# Redesigning an antibody Fv against a DUF1450 domain-containing protein

The starting design is an antibody Fv, a heavy-chain and a light-chain variable domain, placed against a DUF1450 domain-containing protein from Thermococcaceae. Both the structures and the verdicts below come from a prediction model; nothing has been measured at the bench. Residues are numbered sequentially along each chain as shown.

Target sequence: MKAEVCEYCAGDNLERIKSILESKGHEVEVTGCIGLCAKYGCGRINVKIGEKEISVESLEEFKRTVEAL

Starting design: VH: EVKLVESGGGLVKPGGSLKLSCAASGFTVSEEWMSWVRQTPEKRLEWVVSIYANGAELYLDSVKGRFTVSRDNARNILYLQMTSLRSEDTAMYFCARFNYKRRNYEDYTVVWGAGTSVTVSS VL: DVLMTQTPLSLPVSLGDQASISCRSSQTRLPGGIKNFLDWFLQKPGQSPKLLIYKTSKRASGVPDRFSGSGSGTDFTLKISRVEAEDLGVYYCFQYLPQQATFGGGTKLEIK

Structure prediction before any mutation:
Amino acid sequence: MKAEVCEYCAGDNLERIKSILESKGHEVEVTGCIGLCAKYGCGRINVKIGEKEISVESLEEFKRTVEAL
Amino acid sequence: EVKLVESGGGLVKPGGSLKLSCAASGFTVSEEWMSWVRQTPEKRLEWVVSIYANGAELYLDSVKGRFTVSRDNARNILYLQMTSLRSEDTAMYFCARFNYKRRNYEDYTVVWGAGTSVTVSS
Amino acid sequence: DVLMTQTPLSLPVSLGDQASISCRSSQTRLPGGIKNFLDWFLQKPGQSPKLLIYKTSKRASGVPDRFSGSGSGTDFTLKISRVEAEDLGVYYCFQYLPQQATFGGGTKLEIK
């Protein structure tokens, strides 16, 4: 599916977030702010996959969440 | 051509209200990261509010509860409803689009309107 | 609250000089590795601001290569290698964080 990753939120995690998403067959689009951190808060990993918004506290939790999809 | 045109500014007394409009052409307002930014008489720039594609809104603390951003998607207009106006709200108000979009990453751009003037004075 | 401190407030130059403008953020270390991106805008008299530099060091489209940006952490610099008349105006740094967006106080670049 198409996944959108905000470059501001991802920060240093951007490449790892992209790798996790791509390993599960998602097509990654890097974006500016799309409102996820305004909704879910700063300092989290915030990603949109299709219409689903994911907000978790760590890369480890993110990987598990994406793998369960 | 991407273009932003603000209107609705004017002179108002403290405690009063104004509604600013930003007519957009060349893009769809509801799909973008849109902001209101104001410039005080001292030439200081202040970010006032953003509204994002997902509808989330983020306000400068000093305007929370007094200002409301909204969109008319049919007319492609961004609004700023201002209430309980104070002398410190006196400024030139700009509408801005912060555009940053990639599948094949494109240049980051910020498009500004020319501004509309708000004066809050007794 | 994030404060963006620009120095100097006024920078008188002769045409052809180098110019250097500093911006310091009061922002503490961001959680989760969030990048502290910094933009630079130029506002010429009677005009709206115009983007010059984004992501600390990337020139916006149409911006001459005599403009360069650098920095990391809380300290950022805009340099102009050879000032031209069209470069005169007020320079603002701008930092977007999720939850806050803040402009510096401005630096006026003007002729001596």

In the starting pose, heavy-chain Tyr52 lies against the target's Cys33, Ile34, Gly35 and Ala38, with heavy-chain Trp33 also touching Cys33. Beside them, the side chain of heavy-chain Asn54 hydrogen-bonds to the backbone of the target's Gly35, and heavy-chain Ala56 packs against the same glycine. Heavy-chain Tyr100 hydrogen-bonds to the target's Glu7, and heavy-chain Arg103 forms a salt bridge with Glu27.

The light chain covers the other side. Its Lys35 and Lys55 pair with the target's Asp12 and Glu7, Phe37 rests on Glu7 and Tyr8, and Pro98 sits against Cys37 and Cys42.

## 1. Heavy-chain p.Tyr52Trp and p.Tyr100Arg, light-chain p.Pro31Tyr

This mutant combines three edits, and together they are predicted to improve binding, so all three are carried forward. Heavy-chain Trp52 keeps every target neighbor that Tyr52 had. Heavy-chain Arg100 exchanges the hydrogen bond to the target's Glu7 for one to Tyr8, while light-chain Tyr31 makes no lasting contact. The whole pose also shifts: heavy-chain Ala56 now packs on the target's Ala38 and Lys39, and light-chain Lys35 gives up its salt bridge with Asp12. The larger aromatic surface of Trp52 may help, but the edits arrive together and none can be credited alone.

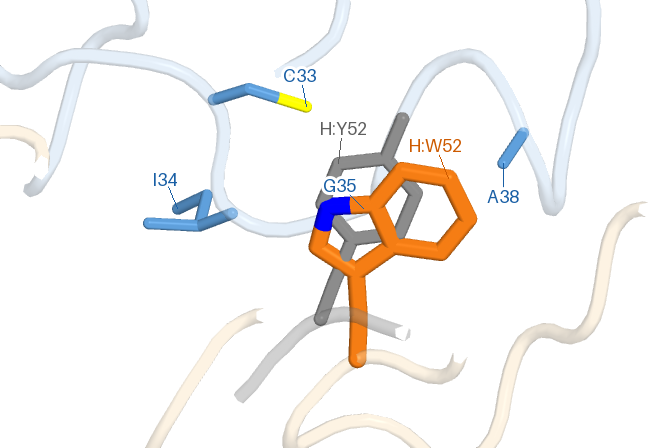
Close-up of heavy-chain p.Tyr52Trp beside the target's Cys33, Ile34, Gly35 and Ala38, with the old side chain in gray, the new one in orange and the target's residues in blue. Throughout, dashed lines are the polar contacts of just the one model drawn; the discussion ignores those that don't recur across predictions.

## 2. Heavy-chain p.Trp52Phe and p.Arg100Leu, light-chain p.Lys55Thr

With these three edits combined, predicted affinity falls, and the running best stays in place. Heavy-chain Phe52 still packs on the target's Cys33, Gly35 and Ala38 but loses Ile34. Heavy-chain Leu100 rests on Tyr8 without the hydrogen bond that Arg100 made there, and light-chain Thr55 cannot replace the salt bridge from Lys55 to Glu7. A new salt bridge between heavy-chain Lys101 and the target's Glu4 does not make up the difference. Lost polar and charged contacts are a plausible cause, though the trial cannot say which edit matters most.

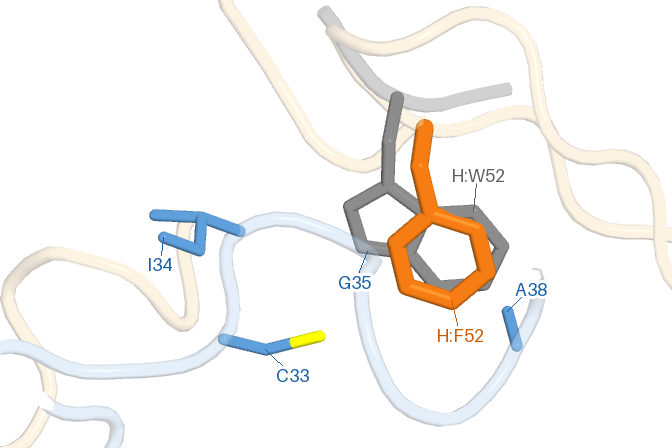
Close-up of heavy-chain p.Trp52Phe beside the target's Cys33, Ile34, Gly35 and Ala38.

## 3. Heavy-chain p.Trp52Leu

This single edit is expected to hurt binding badly, and it is not kept. In the running best, heavy-chain Trp52 covers the target's Cys33, Ile34, Gly35 and Ala38. With leucine there, the model no longer settles on a trustworthy placement, so the new contacts cannot be read. Leucine is greasy but smaller and not aromatic, which suggests that hydrophobicity alone does not satisfy this patch.

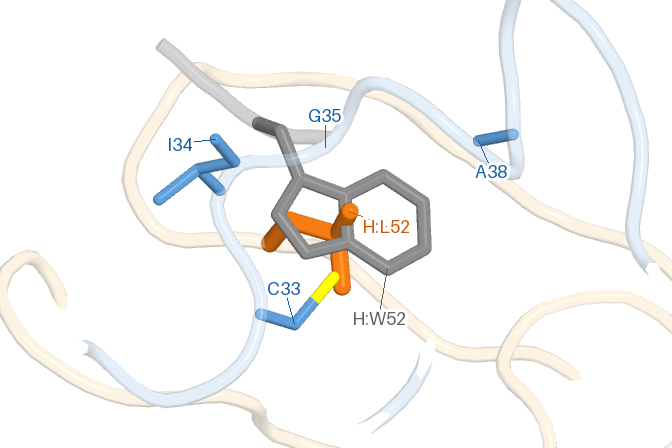
Close-up of heavy-chain p.Trp52Leu beside the target's Cys33, Ile34, Gly35 and Ala38.

## 4. Heavy-chain p.Ala56Asp and p.Arg102Gly, light-chain p.Pro98Arg

The combination is predicted to impair binding severely, and the running best is unchanged. Before the edits, heavy-chain Ala56 packs on the target's Ala38 and Lys39, heavy-chain Arg102 forms a salt bridge with Glu4 and touches Thr31, and light-chain Pro98 sits against Cys37 and Cys42. Afterward the predicted complex is too uncertain to interpret. Placing a charged arginine where proline met the two cysteines may be costly, but the trial does not separate it from the other edits.

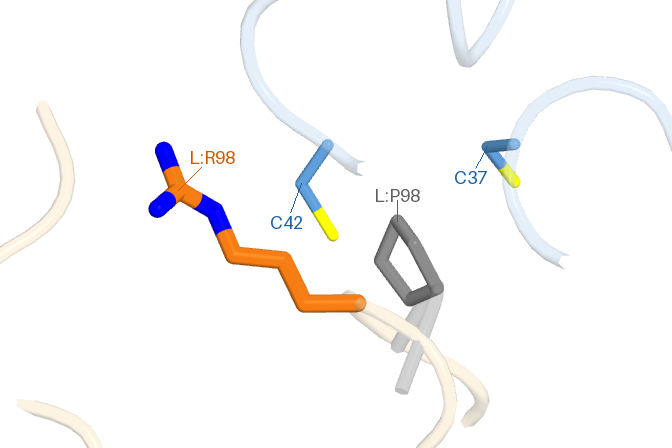
Close-up of light-chain p.Pro98Arg near the target's Cys37 and Cys42, with the variant laid onto the earlier design's pose.

## 5. Heavy-chain p.Arg102Lys and p.Arg103Lys, light-chain p.Gly32Leu

Predicted affinity barely moves with this trio, and the running best stands. Heavy-chain Lys102 loses the salt bridge that Arg102 made with the target's Glu4, keeping only faint contact with Glu29, Val30 and Thr31. Heavy-chain Lys103 likewise only grazes Glu29 and Val30, and light-chain Leu32 finds no lasting partner. Since both heavy-chain edits preserve positive charge, the general electrostatic character may be what counts here, more than any one contact.

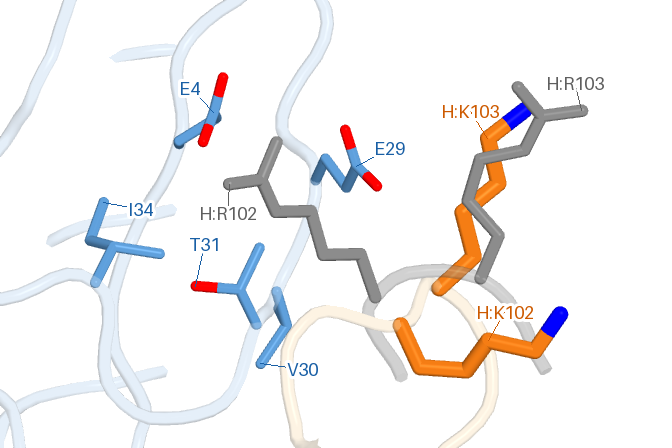
Close-up of heavy-chain p.Arg102Lys and p.Arg103Lys near the target's Glu4, Glu29, Val30, Thr31 and Ile34.

## 6. Heavy-chain p.Trp52Arg

Here the edit is predicted to impair binding by a large margin, so tryptophan remains. Heavy-chain Trp52 had been packed on the target's Cys33, Ile34, Gly35 and Ala38; with arginine, no reliable pose emerges. Arginine is long enough to reach, but it is charged and lacks an aromatic ring, a likely poor match for a largely nonpolar patch.

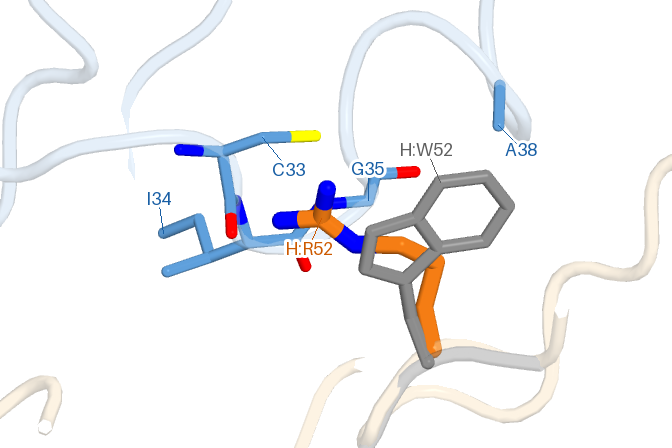
Close-up of heavy-chain p.Trp52Arg near the target's Cys33, Ile34, Gly35 and Ala38, with the variant laid onto the earlier design's pose.

## 7. Light-chain p.Pro98Val

This mutant is expected to bind less well than the running best, which is retained. Light-chain Pro98 touches both Cys37 and Cys42 of the target, whereas Val98 keeps only Cys37. On the other chain, heavy-chain Arg100 also loses its packing on the target's Gly32. Valine is nonpolar too, so the difference probably lies in shape rather than polarity.

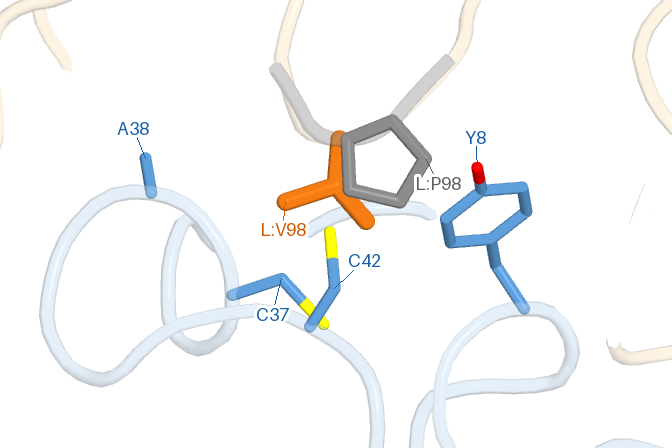
Close-up of light-chain p.Pro98Val beside the target's Tyr8, Cys37, Ala38 and Cys42.

## 8. Heavy-chain p.Arg100Tyr and p.Thr109Ser, light-chain p.Gly32Ser

Taken together, these edits leave predicted affinity about where it was, and they are not adopted. Heavy-chain Tyr100 drops the hydrogen bond that Arg100 made to the target's Tyr8 but packs on both Tyr8 and Gly32. Heavy-chain residue 109 touches nothing on the target before or after. The side chain of light-chain Ser32 gains a hydrogen bond to the backbone of Asp12. Aromatic packing may offset the lost hydrogen bond at position 100, although the other edits could mask a small effect.

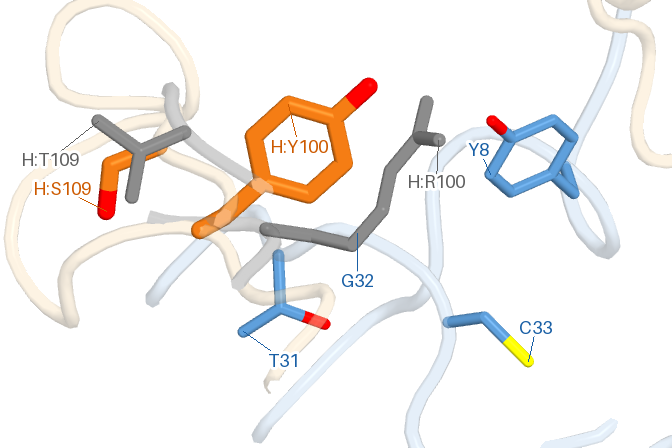
Close-up of heavy-chain p.Arg100Tyr and p.Thr109Ser near the target's Tyr8, Thr31, Gly32 and Cys33.

## 9. Heavy-chain p.Lys101Arg

Predicted binding is essentially unchanged, and lysine is kept. Heavy-chain Lys101 makes only slight contact with the target's Gly32, while Arg101 forms a salt bridge with Glu4. That looks like a gain on paper, yet the prediction does not reward it. Both residues are long and positively charged, so the swap may simply be too conservative to matter.

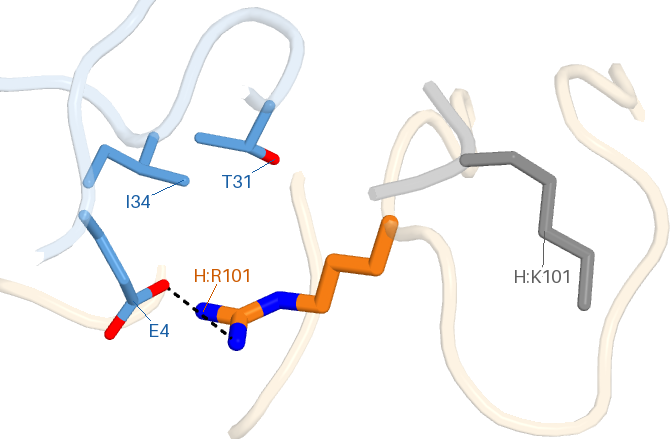
Close-up of heavy-chain p.Lys101Arg near the target's Glu4, Thr31 and Ile34.

## 10. Heavy-chain p.Asn54Val

The edit neither helps nor hurts appreciably in the prediction, and the running best keeps asparagine. Heavy-chain Asn54 uses its side chain to hydrogen-bond to the backbone of the target's Gly35. Val54 cannot do that, but it packs on Gly35, Leu36 and Glu53, and its own backbone hydrogen-bonds to Lys39. Added nonpolar contact may compensate for the lost polar one.

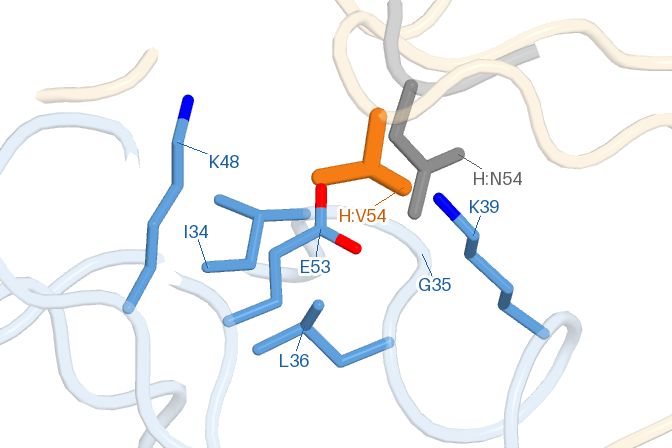
Close-up of heavy-chain p.Asn54Val near the target's Ile34, Gly35, Leu36, Lys39, Lys48 and Glu53.

## 11. Heavy-chain p.Arg103Gly

Removing this side chain entirely makes little difference to predicted affinity, and the edit is not carried forward. Heavy-chain Arg103 packs on the target's Glu29; Gly103 instead hydrogen-bonds to Glu29 through its backbone. Elsewhere, light-chain Tyr96 gains packing on Cys37. The arginine side chain therefore seems to contribute little in this pose.

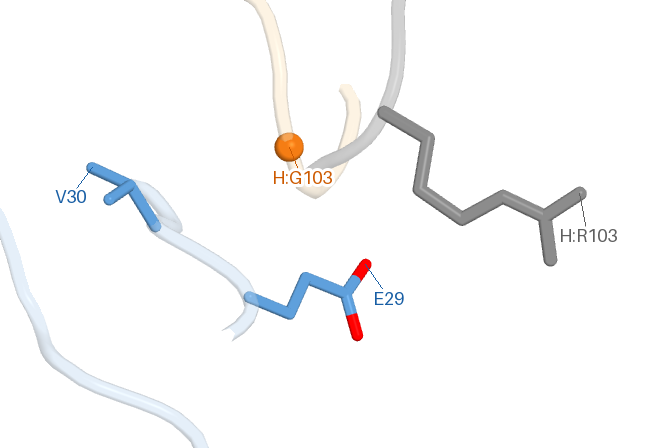
Close-up of heavy-chain p.Arg103Gly beside the target's Glu29 and Val30.

## 12. Heavy-chain p.Ala56Ser, light-chain p.Gly32Arg and p.Gly33Asp

As a group, these edits are predicted to impair binding, so none is retained. Heavy-chain Ser56 hydrogen-bonds through its side chain to the backbone of the target's Gly35 but gives up Ala56's packing on Ala38 and Lys39. Light-chain Arg32 gains a salt bridge with Asp12, while its neighbor Asp33 brings a second negative charge near that same aspartate. This repulsion may contribute, but the edits are not tested apart.

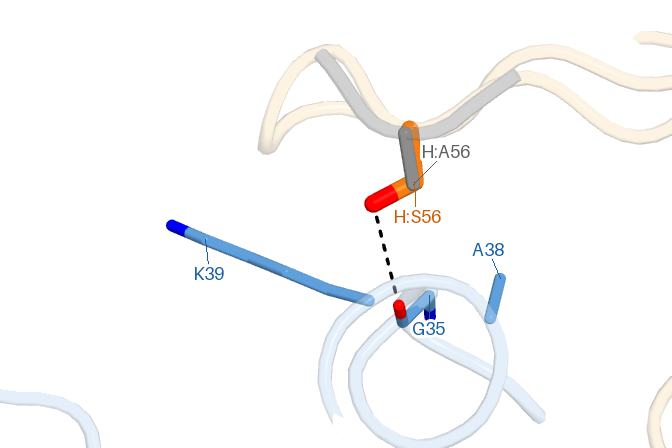
Close-up of heavy-chain p.Ala56Ser beside the target's Gly35, Ala38 and Lys39.

## 13. Heavy-chain p.Asn54Tyr

Predicted affinity drops sharply with this edit, and asparagine stays. The hydrogen bond and packing that heavy-chain Asn54 gives the target's Gly35 can no longer be traced, because the model loses confidence in how the partners fit together. Tyrosine is much bulkier than asparagine, and crowding is a reasonable suspicion.

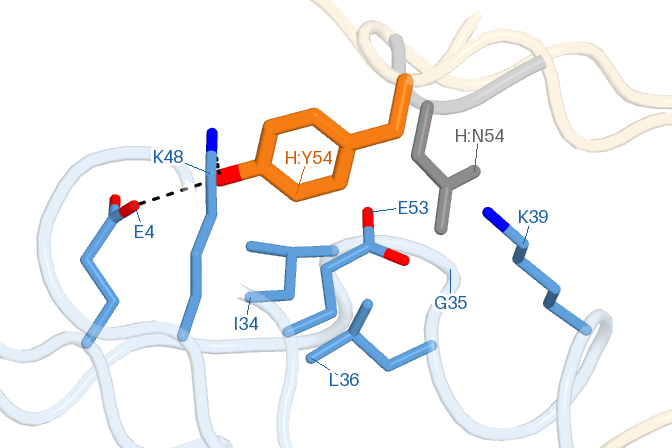
Close-up of heavy-chain p.Asn54Tyr near the target's Glu4, Ile34, Gly35, Leu36, Lys39, Lys48 and Glu53.

## 14. Heavy-chain p.Asn54Trp

A still larger aromatic residue at the same position is likewise expected to hurt binding greatly, and the running best is untouched. Again Asn54's contacts with the target's Gly35 give way to an unreliable prediction. Size is the likely obstacle, given how differently the compact valine behaves here.

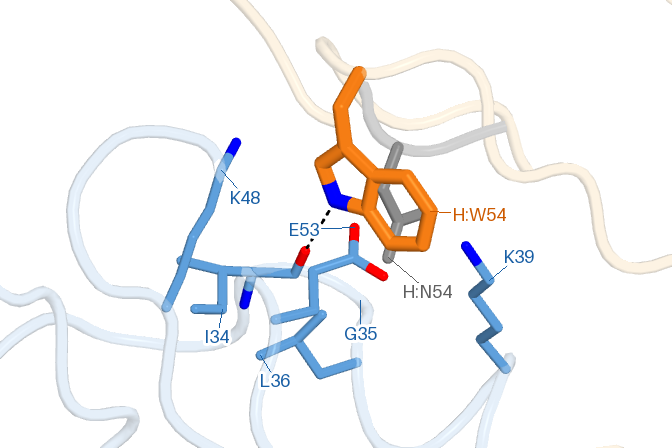
Close-up of heavy-chain p.Asn54Trp near the target's Ile34, Gly35, Leu36, Lys39, Lys48 and Glu53.

## 15. Heavy-chain p.Trp33Glu

This single edit is predicted to improve binding by a large margin, and it joins the running best. Heavy-chain Trp33 packs on the target's Cys33, whereas Glu33 hardly meets it, so the gain does not come from a stronger direct contact. Instead the pose shifts. The backbone of heavy-chain Asn54 now hydrogen-bonds to Lys39, and heavy-chain Arg100 moves from Gly32 to Cys33, packing there and pairing backbone to backbone. Light-chain Lys55 loses its salt bridge with Glu7. A less bulky residue may let the heavy chain settle differently, but the contacts do not fully explain so large an effect.

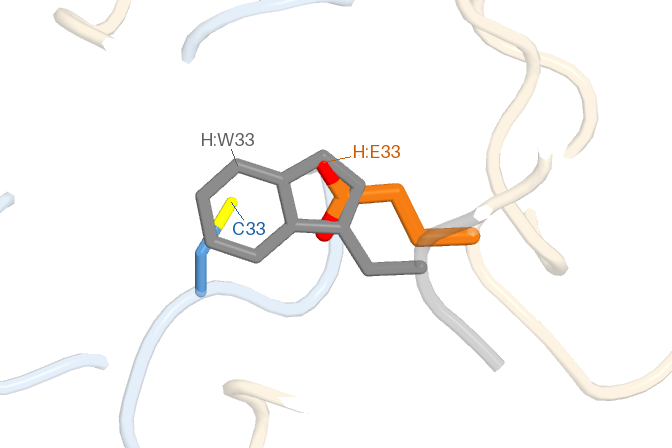
Close-up of heavy-chain p.Trp33Glu beside the target's Cys33.

## 16. Heavy-chain p.Lys101Ser

Serine here is predicted to impair binding strongly, and lysine remains. In the shifted pose, heavy-chain Lys101 pairs backbone to backbone with the target's Gly32; Ser101 loses that bond and makes only weak contacts nearby. Backbone hydrogen bonds from heavy-chain Asn54 to Lys39 and from heavy-chain Asn104 to Glu7 vanish as well. New packing by heavy-chain Arg103 on Glu29, and by light-chain Tyr31 and Phe37 on Gly43 and Glu7, does not compensate. Losing lysine's length and positive charge may destabilize this loop's placement.

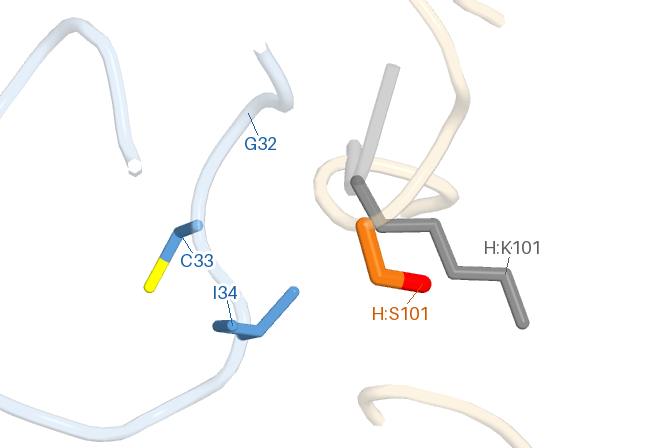
Close-up of heavy-chain p.Lys101Ser near the target's Gly32, Cys33 and Ile34.

## The final design

The best design overall is the mutant from trial 15, carrying heavy-chain Glu33, Trp52 and Arg100 with light-chain Tyr31. It is predicted to bind far better than the starting design, in a confidently modelled pose.

Final design: VH: EVKLVESGGGLVKPGGSLKLSCAASGFTVSEEEMSWVRQTPEKRLEWVVSIWANGAELYLDSVKGRFTVSRDNARNILYLQMTSLRSEDTAMYFCARFNRKRRNYEDYTVVWGAGTSVTVSS VL: DVLMTQTPLSLPVSLGDQASISCRSSQTRLYGGIKNFLDWFLQKPGQSPKLLIYKTSKRASGVPDRFSGSGSGTDFTLKISRVEAEDLGVYYCFQYLPQQATFGGGTKLEIK

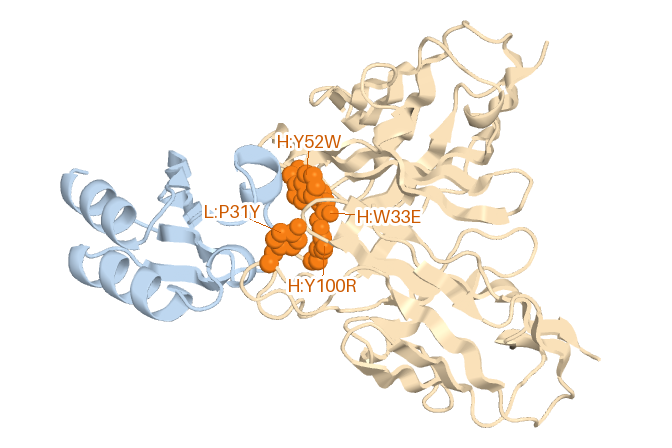
The whole final complex, with the target in pale blue, the binder in pale orange and the side chains that differ from the start as orange spheres.

## What this target wants from a binder

The predictions favor a broad aromatic residue at heavy-chain position 52, over the target's Cys33, Ile34, Gly35 and Ala38. Tryptophan serves well, leucine and arginine fail, and phenylalanine remains uncertain because it was tested only in company. Next to it, position 54 favors a compact side chain: asparagine and valine are about equal, while tyrosine and tryptophan are to be avoided. Alanine suits position 56, though the cases against serine and aspartate both come from combined edits.

At heavy-chain position 33, glutamate is strongly preferred to tryptophan, apparently through the pose it permits. Position 101 favors a long, positively charged residue, lysine or arginine, over serine. Position 100 seems to accept arginine or tyrosine, and position 103 tolerates even glycine, at least before the pose shift that came with Glu33.

On the light chain, proline at position 98 is favored over valine against the target's Cys37 and Cys42, and arginine there is suspect. Additional negative charge near the target's Asp12 also looks unwise, though that was never tested alone. More broadly, a new hydrogen bond or salt bridge does not guarantee a better prediction; keeping the heavy chain well seated appears to matter more.